User: The target is Phloem protein 2 from Quercus: MLFARELTIDWGDNSEYWIWTYDKDASGEDIEVAELLKVCWLKITGMIWTVNLSPGTLYEIIFVVKVKEGSNISNFPLHLIIGPQHLERITRHHSLEEDALGNWIEIQVGEFKMSPEMVGNLNFSLEEGTPEWKHGLLVKCAIIRPKN

The starting design is an antibody Fv: VH: DVQLQESGPSLVKPSQTLSLTCSVTGDYVDSNVWSWIRKFPGNRLEYMGYVGPGNGAFYNPSLKSRISITRDTSKNQYYLDLNSVTTEDTATYYCANGETKYWGQGTLVTVSA VL: DIVLTQSPATLSVTPGNSVSLSCRASQSTGKLLHWYQQKSHESPRLLIKFRSQLVSGIPSRFSGSGSGTDFTLSINSVETEDFGMYFCQQALLYQITFGGGTKLEIK

Computed backbone of the complex, before any changes:
């Protein structure tokens, strides 16, 4: 698990563009989350060290996000990217829906099978770069877990 | 309330650089996103790119080696430079804000020997 | 690359009748699909953004709909000022592209 502070959030340290607030995790503990105030180029990047992942296991990468009331983020298909470490970039897109309003939801970035060419640093990202200001996305964490 | 106006040459020779200016009133060039779009003969529109505050610029991949979009906050202007033009760059060039709600009137640029 | 195919290329209509203009994307664009009008000797005019959101100042006779790869601009009771070119535009994958346009003309 990568908490929001362990992600690279473009302009994430600029209070004009992002603010940092607290929310509860599943156990009721306070965790720091990132709230998007405004950007045109939305980019959130995570990196994982894959050396300890089980060979042959199918893994999924997930961002945990929430949509604030009044957000325009659902208008923008979010680009969800794995790579390119030593492999071709795996890209998909996802549009947030009404169920994300006020609720923490999981959005799958993608899946990969752990293999020797996946050993090392693996980057993944959530991006949107159209020339319109985006606001009201909250980011809690990223999760890497086995998928059956 | 926001107004954009293109200015620059109407005729450019092949292999030269096409340079256009967009003057912005009613908004600040350093606080928003600003685009260039062109319309070819035959009514085909092409999005060329944009420049944004603190985010740099985005360029259409088909133009990336030839295009530059920059801004001057002191004059409240932003610019298009398109290098190595050919007759196929003959078009009406528009400046527009990032949401493409406010457009300039367009300026026809002909590329001809 | 996402290709937008607009149909028909030309649509002739008598003022007062309603029309629908089609834009088909080669892959899903989600809500990131916009519609523009361009009359002769004028700049493009944004009509609909994000598939169905009417832009402030645009008459309510214009509406947008669709999902997936199939999108429609509808004009209820066409007026004489509505004749001109109509373009759809998508911005998926940072490749902002326009459709080839539909010419709306008087019948």
């Amino acid at each position: 698990m990568l908490f929001a502070r362990e992600l690279t959030i473009d302009w994430g340290d600029n209070s004009e563009y992002w603010i940092w607030t607290y929310d509860k995790d599943a156990s009721g503990e306070d965790i720091e989350v990132a709230e998007l105030l405004k950007v045109c180029w939305l980019k959130i990047t995570g990196m994982i060290w894959t050396v300890n992942l089980s060979p042959g296991t199918l893994y999924e990468i997930i961002f945990v996000v929430k949509v604030k009331e009044g957000s325009n983020i659902s208008n923008f298909p979010l680009h969800l990217i794995i790579g390119p470490q030593h492999l071709e970039r795996i890209t998909r897109h996802h549009s947030l829906e009404e169920d994300a309003l006020g609720n923490w939801i999981e959005i799958q970035v993608g899946e990969f099978k752990m293999s020797p060419e996946m050993v090392g640093n693996l980057n993944f990202s959530l991006e949107e770069g159209t020339p319109e200001w985006k606001h009201g996305l909250l980011v809690k964490c990223a999760i890497i877990r086995p998928k059956n | 309330d926001v107004q954009l106006q293109e200015s620059g040459p109407s005729l450019v020779k092949p292999s030269q650089t096409l340079s256009l200016t967009c003057s912005v009133t009613g908004d600040y060039v350093d606080s928003n996103v600003w685009s260039w779009i062109r319309k070819f003969p035959g009514n085909r529109l092409e999005y060329m790119g944009y420049v944004g505050p603190g985010n740099g610029a985005f360029y259409n991949p088909s133009l990336k080696s030839r295009i530059s979009i920059t801004r001057d906050t002191s004059k409240n202007q932003y610019y298009l430079d398109l290098n190595s033009v050919t007759t196929e760059d003959t078009a009406t060039y528009y400046c527009a804000n990032g949401e493409t709600k406010y457009w300039g009137q367009g300026t026809l640029v002909t590329v001809s020997a | 690359d996402i290709v937008l195919t607009q149909s028909p290329a030309t649509l002739s209509v008598t003022p007062g009748n309603s029309v629908s203009l089609s834009c088909r994307a080669s892959q899903s664009t989600g809500k990131l699909l916009h519609w523009y009008q361009q009359k002769s000797h004028e700049s493009p005019r944004l009509l609909i953004k994000f598939r169905s959101q009417l832009v402030s100042g645009i008459p309510s006779r214009f509406s947008g709909s669709g999902s997936g790869t199939d999108f429609t601009l509808s004009i209820n009771s066409v007026e004489t000022e509505d004749f001109g070119m109509y373009f759809c535009q998508q911005a998926l994958l940072y490749q902002i592209t326009f459709g080839g346009g539909t010419k709306l003309e008087i019948k």

How does it sit on the target?

Reply: The structures and binding effects are all computed, and only experiments could confirm them. Binder residues carry H: or L: for the heavy or light chain and are numbered sequentially along each; target residues have no prefix.

The heavy chain covers target loops, with H:V33 against C40 and P131, and H:N32 and H:P53 at W133. On the light chain, L:L32 and L:F50 share the patch formed by N75, F76 and P77. L:K49 forms a salt bridge with E132, and L:Y94 hydrogen-bonds to E127.

User: What does H:F58M + L:F50Q do?

Reply: Predicted binding is greatly reduced, so the starting design remains the parent sequence. H:F58 only grazes W41, whereas L:F50 lies against N75, F76 and E132. Exchanging that ring for a polar amide may be costly, but the variant cannot be placed reliably, and either replacement could be responsible.

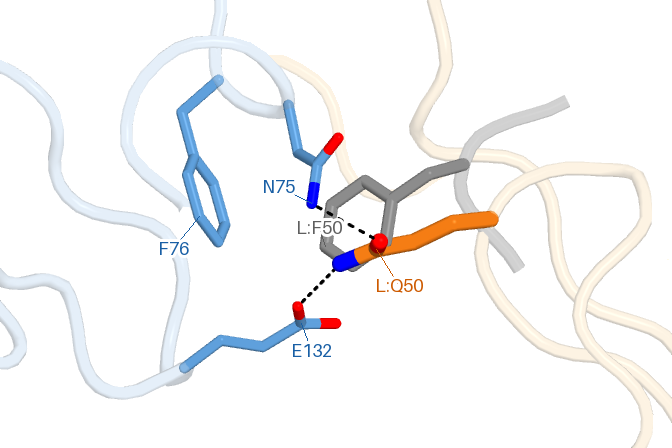
L:F50Q beside N75, F76 and E132, with the old side chain gray, the new one orange and target residues blue. The close-ups each come from a single predicted structure, whose polar contacts are dashed; the description keeps to bonds found in a majority of the models.

User: And H:G56R?

Reply: This variant ranks far higher and becomes the parent sequence. Glycine in CDR-H2 hardly reaches W41. Arginine lies against that ring and forms a salt bridge with D10, so its length and charge both seem useful.

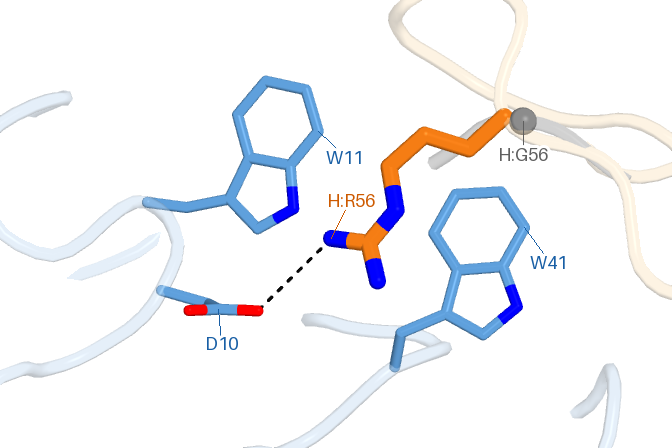
H:G56R with target D10, W11 and W41.

User: What about L:F50L + L:A91G?

Reply: It ranks far lower than the parent sequence. Leucine removes the aromatic ring beside N75 and F76, while glycine removes the methyl touching T130. No dependable pose emerges. Both variants lacking L:F50 fare badly, which suggests the ring matters, though neither isolates it.

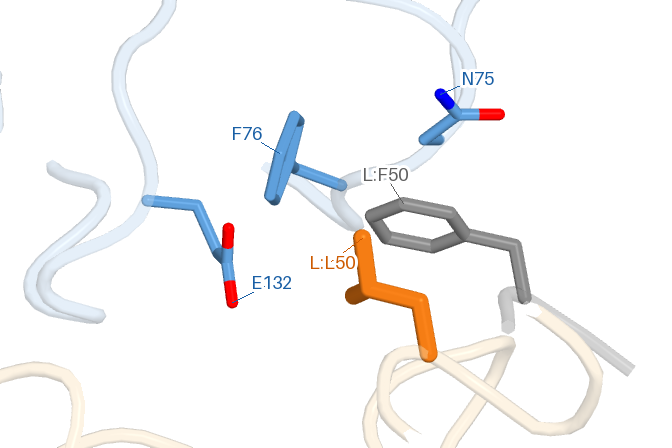
L:F50L with target N75, F76 and E132.

User: How does L:L32F fare?

Reply: Predicted affinity is much lower. The CDR-L1 leucine rests on F76 and P77. Phenylalanine is also hydrophobic but may be too bulky and rigid here; the pose is too uncertain to tell.

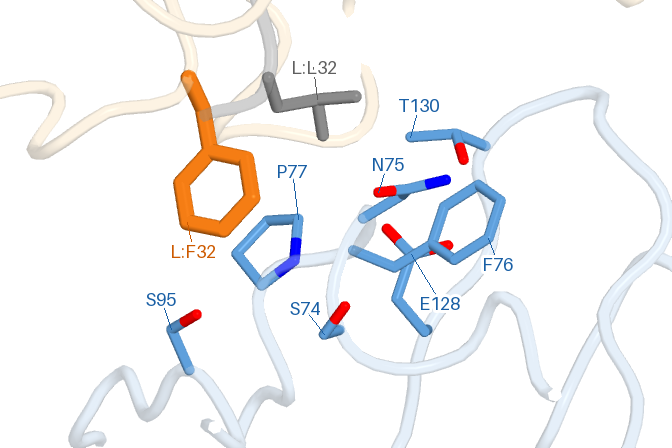
L:L32F amid target N75, F76, P77 and T130.

User: What happens with H:G98L?

Reply: It is computed to be unfavorable. The CDR-H3 glycine just brushes P131, while leucine reaches P131, E132 and W133. However, H:V33 loses P131 and L:A91 loses T130, suggesting that the added bulk displaces its neighbors.

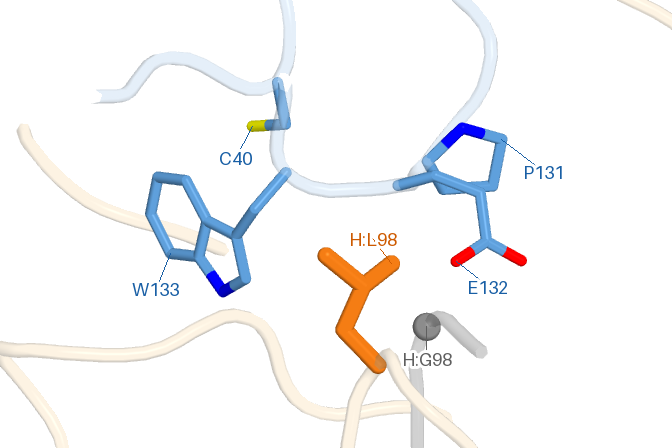
H:G98L with target P131, E132 and W133.

User: And H:P53L + H:R56S?

Reply: The pair ranks far worse. Leucine keeps W133 and adds Y17, but serine gives up the D10 salt bridge and the W41 contact. H:Y50 also loses W41, although L:Y94 picks it up. Given arginine's earlier benefit alone, its removal is the likelier cause.

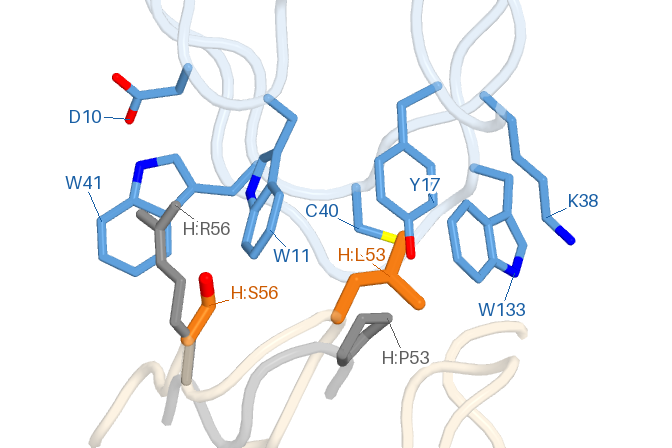
H:P53L + H:R56S with target D10, Y17, W41 and W133.

User: What does L:L93W change?

Reply: Predicted binding is essentially unchanged, and the parent sequence stays. The CDR-L3 leucine touches H79; tryptophan instead meets W41, E128, G129 and T130. Those gains may be offset by lost hydrogen bonds from H:Y50 to W41 and from L:Y94 to E127.

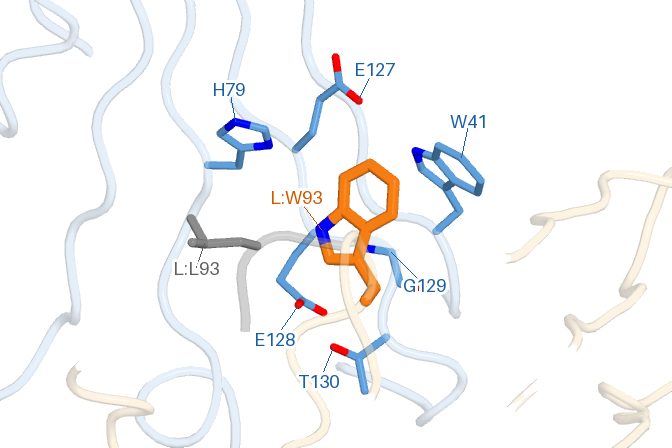
L:L93W with target W41, H79, E128 and T130, the old binder overlaid on the new pose.

User: How about H:P53Y + L:K49R?

Reply: Predicted binding is improved, and both replacements carry forward. Where proline contacts only W133, tyrosine nestles among W11, Y17, C40, W41 and W133 and hydrogen-bonds to the C40 backbone. The framework arginine preserves the E132 salt bridge. Filling the aromatic pocket plausibly explains the gain, but the two effects are not separated.

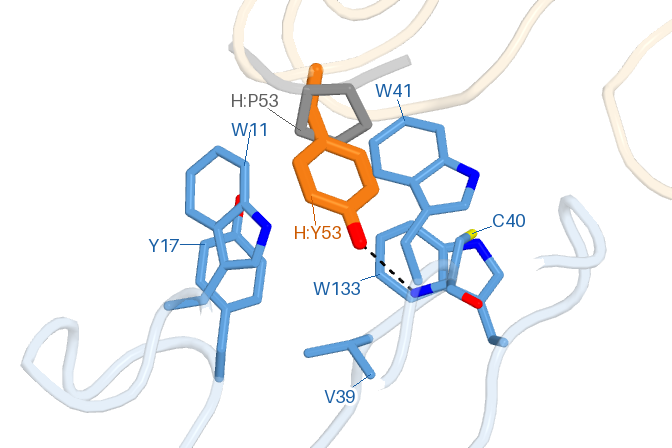
H:P53Y among target W11, Y17, C40, W41 and W133.

User: And H:G52H + L:A91L?

Reply: This variant ranks much lower. Histidine meets W11 and W41 where glycine scarcely reaches W41, but H:V33 and H:Y50 lose their hold on W41. Leucine only skims T130 and E132, whereas alanine sits against T130. Crowding at either site could be responsible.

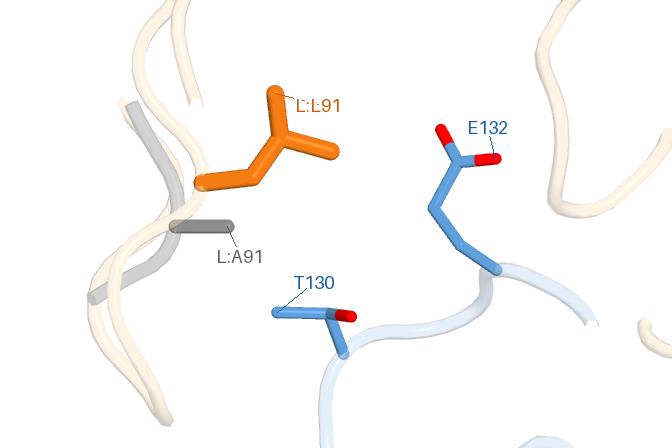
L:A91L with target T130 and E132.

User: What comes of H:S31R + H:N32Y?

Reply: It ranks about level with the parent sequence and is not kept. In CDR-H1, H:R31 is as marginal to W133 as the serine. Tyrosine trades asparagine's hydrogen bond to W133 for broader contact across C40, E132 and W133, while L:H34 loses its hydrogen bond to E132. These changes may cancel.

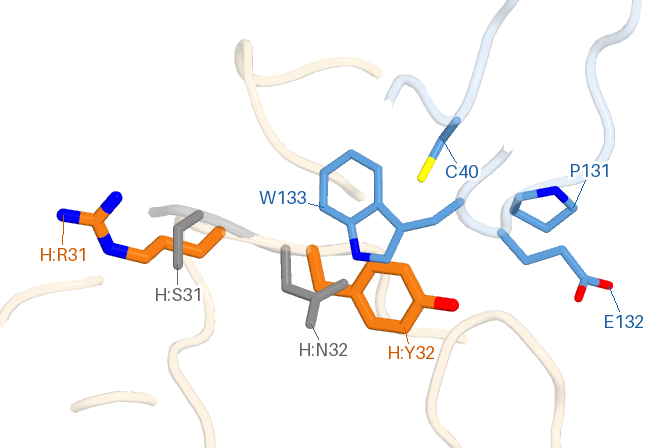
H:S31R + H:N32Y with target C40, E132 and W133.

User: What about H:V33T + L:L92D?

Reply: Predicted affinity is lower. Threonine keeps C40 and hydrogen-bonds to the P131 backbone, but loses W41. Aspartate swaps leucine's packing against P77 and H79 for hydrogen bonds to H79 and H93. The new bonds may not repay the lost nonpolar contact and the cost of burying polar groups.

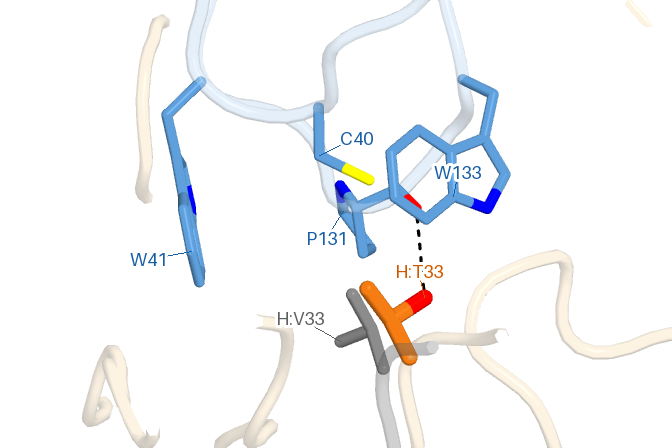
H:V33T with target C40, W41 and P131.

User: And L:L93K + L:Y94R?

Reply: Predicted binding is sharply reduced. In the parent sequence, leucine touches H79, while tyrosine hydrogen-bonds to E127 and lies along E128 and G129. Positive charges might seem suited to those glutamates, but the variant has no trustworthy pose, so its contacts cannot explain the result.

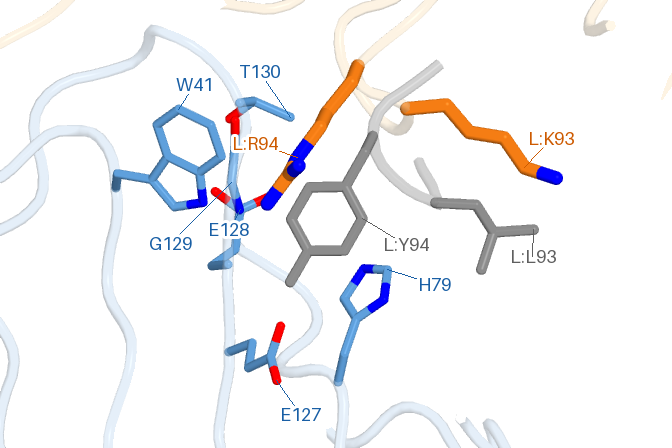
L:L93K + L:Y94R with target H79, E127, E128 and G129.

User: How does L:G30Y + L:S52N do?

Reply: It ranks better and becomes the parent sequence. Glycine hardly meets P77, whereas tyrosine covers P77 and H93. Neither L:S52 nor L:N52 makes lasting contact, so tyrosine is the likelier contributor, though it is not tested alone. Elsewhere, H:E99 gains a hydrogen bond to the W133 backbone and L:Y94 loses its bond to E127.

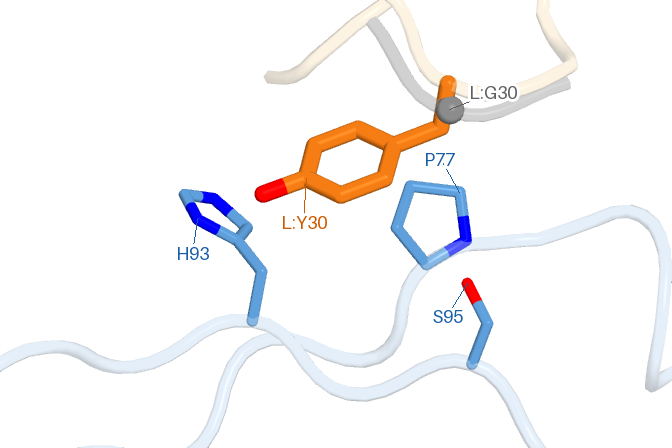
L:G30Y with target P77, H93 and S95.

User: What does L:L32R do?

Reply: It is computed to be strongly unfavorable. Arginine retains leucine's F76 and P77 contacts, adding salt bridges to E128 and E132 and a hydrogen bond to T130, so the contacts do not explain the drop. Since phenylalanine also fares badly, this site may need leucine's compact shape.

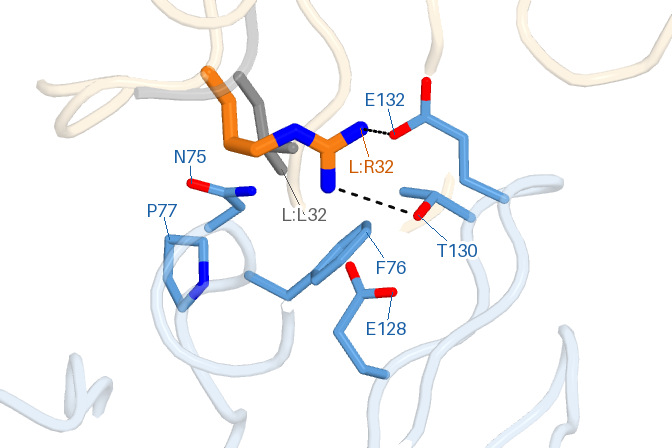
L:L32R with target F76, P77, E128, T130 and E132.

User: And H:G52H + L:L93G?

Reply: Predicted binding is about the same, so the parent sequence stands. Histidine reaches W11, and H:V33 and H:Y50 again lose W41. Glycine largely releases H79, which L:Y94 takes up. Tolerance of histidine here points toward L:A91L in the earlier drop, although the backgrounds differ.

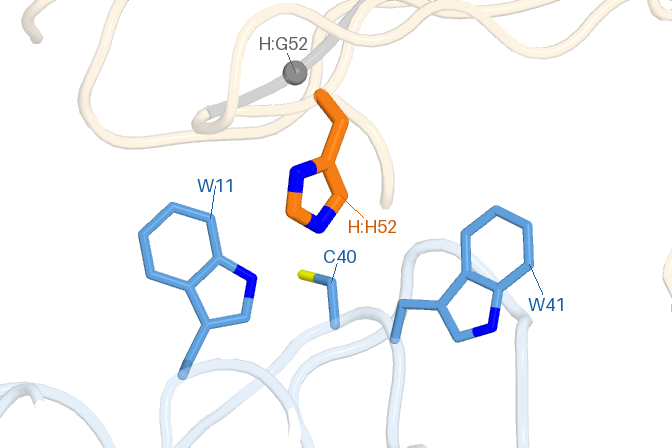
H:G52H with target W11, C40 and W41.

User: Which design ranks best overall?

Reply: The one carrying H:P53Y + H:G56R + L:G30Y + L:K49R + L:S52N, which ranks far above the start and has a confidently predicted interface. Its sequence is: VH: DVQLQESGPSLVKPSQTLSLTCSVTGDYVDSNVWSWIRKFPGNRLEYMGYVGYGNRAFYNPSLKSRISITRDTSKNQYYLDLNSVTTEDTATYYCANGETKYWGQGTLVTVSA VL: DIVLTQSPATLSVTPGNSVSLSCRASQSTYKLLHWYQQKSHESPRLLIRFRNQLVSGIPSRFSGSGSGTDFTLSINSVETEDFGMYFCQQALLYQITFGGGTKLEIK

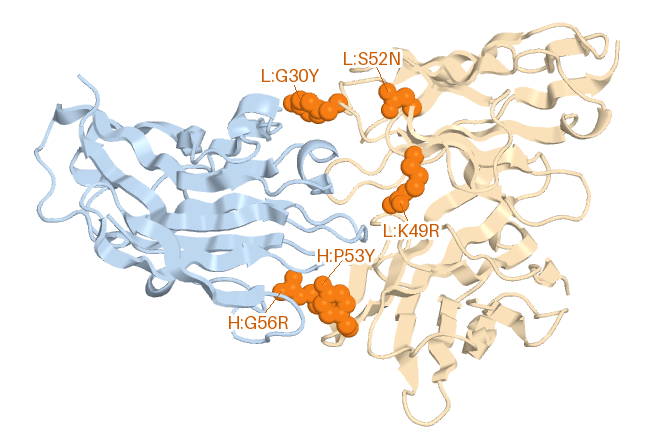
The whole final complex, with the target pale blue, the binder pale orange and side chains that differ from the start as orange spheres.

User: What does this target want from a binder?

Reply: The predictions most clearly favor a long, positive side chain at H:56, pairing with D10 and lying against W41. From paired replacements, they also favor tyrosine at H:53 in the aromatic pocket and at L:30 over P77 and H93.

They support keeping leucine at L:32 and, less directly, an aromatic ring at L:50, nonpolar side chains at H:33 and L:92, and small residues at H:98 and L:91. Either lysine or arginine at L:49 pairs with E132.

They disfavor larger residues at L:32, bulk at H:98, and positive charges at L:93 and L:94 together. Extra contacts alone do not ensure higher predicted affinity, especially when they displace existing ones around W41, T130 and P131.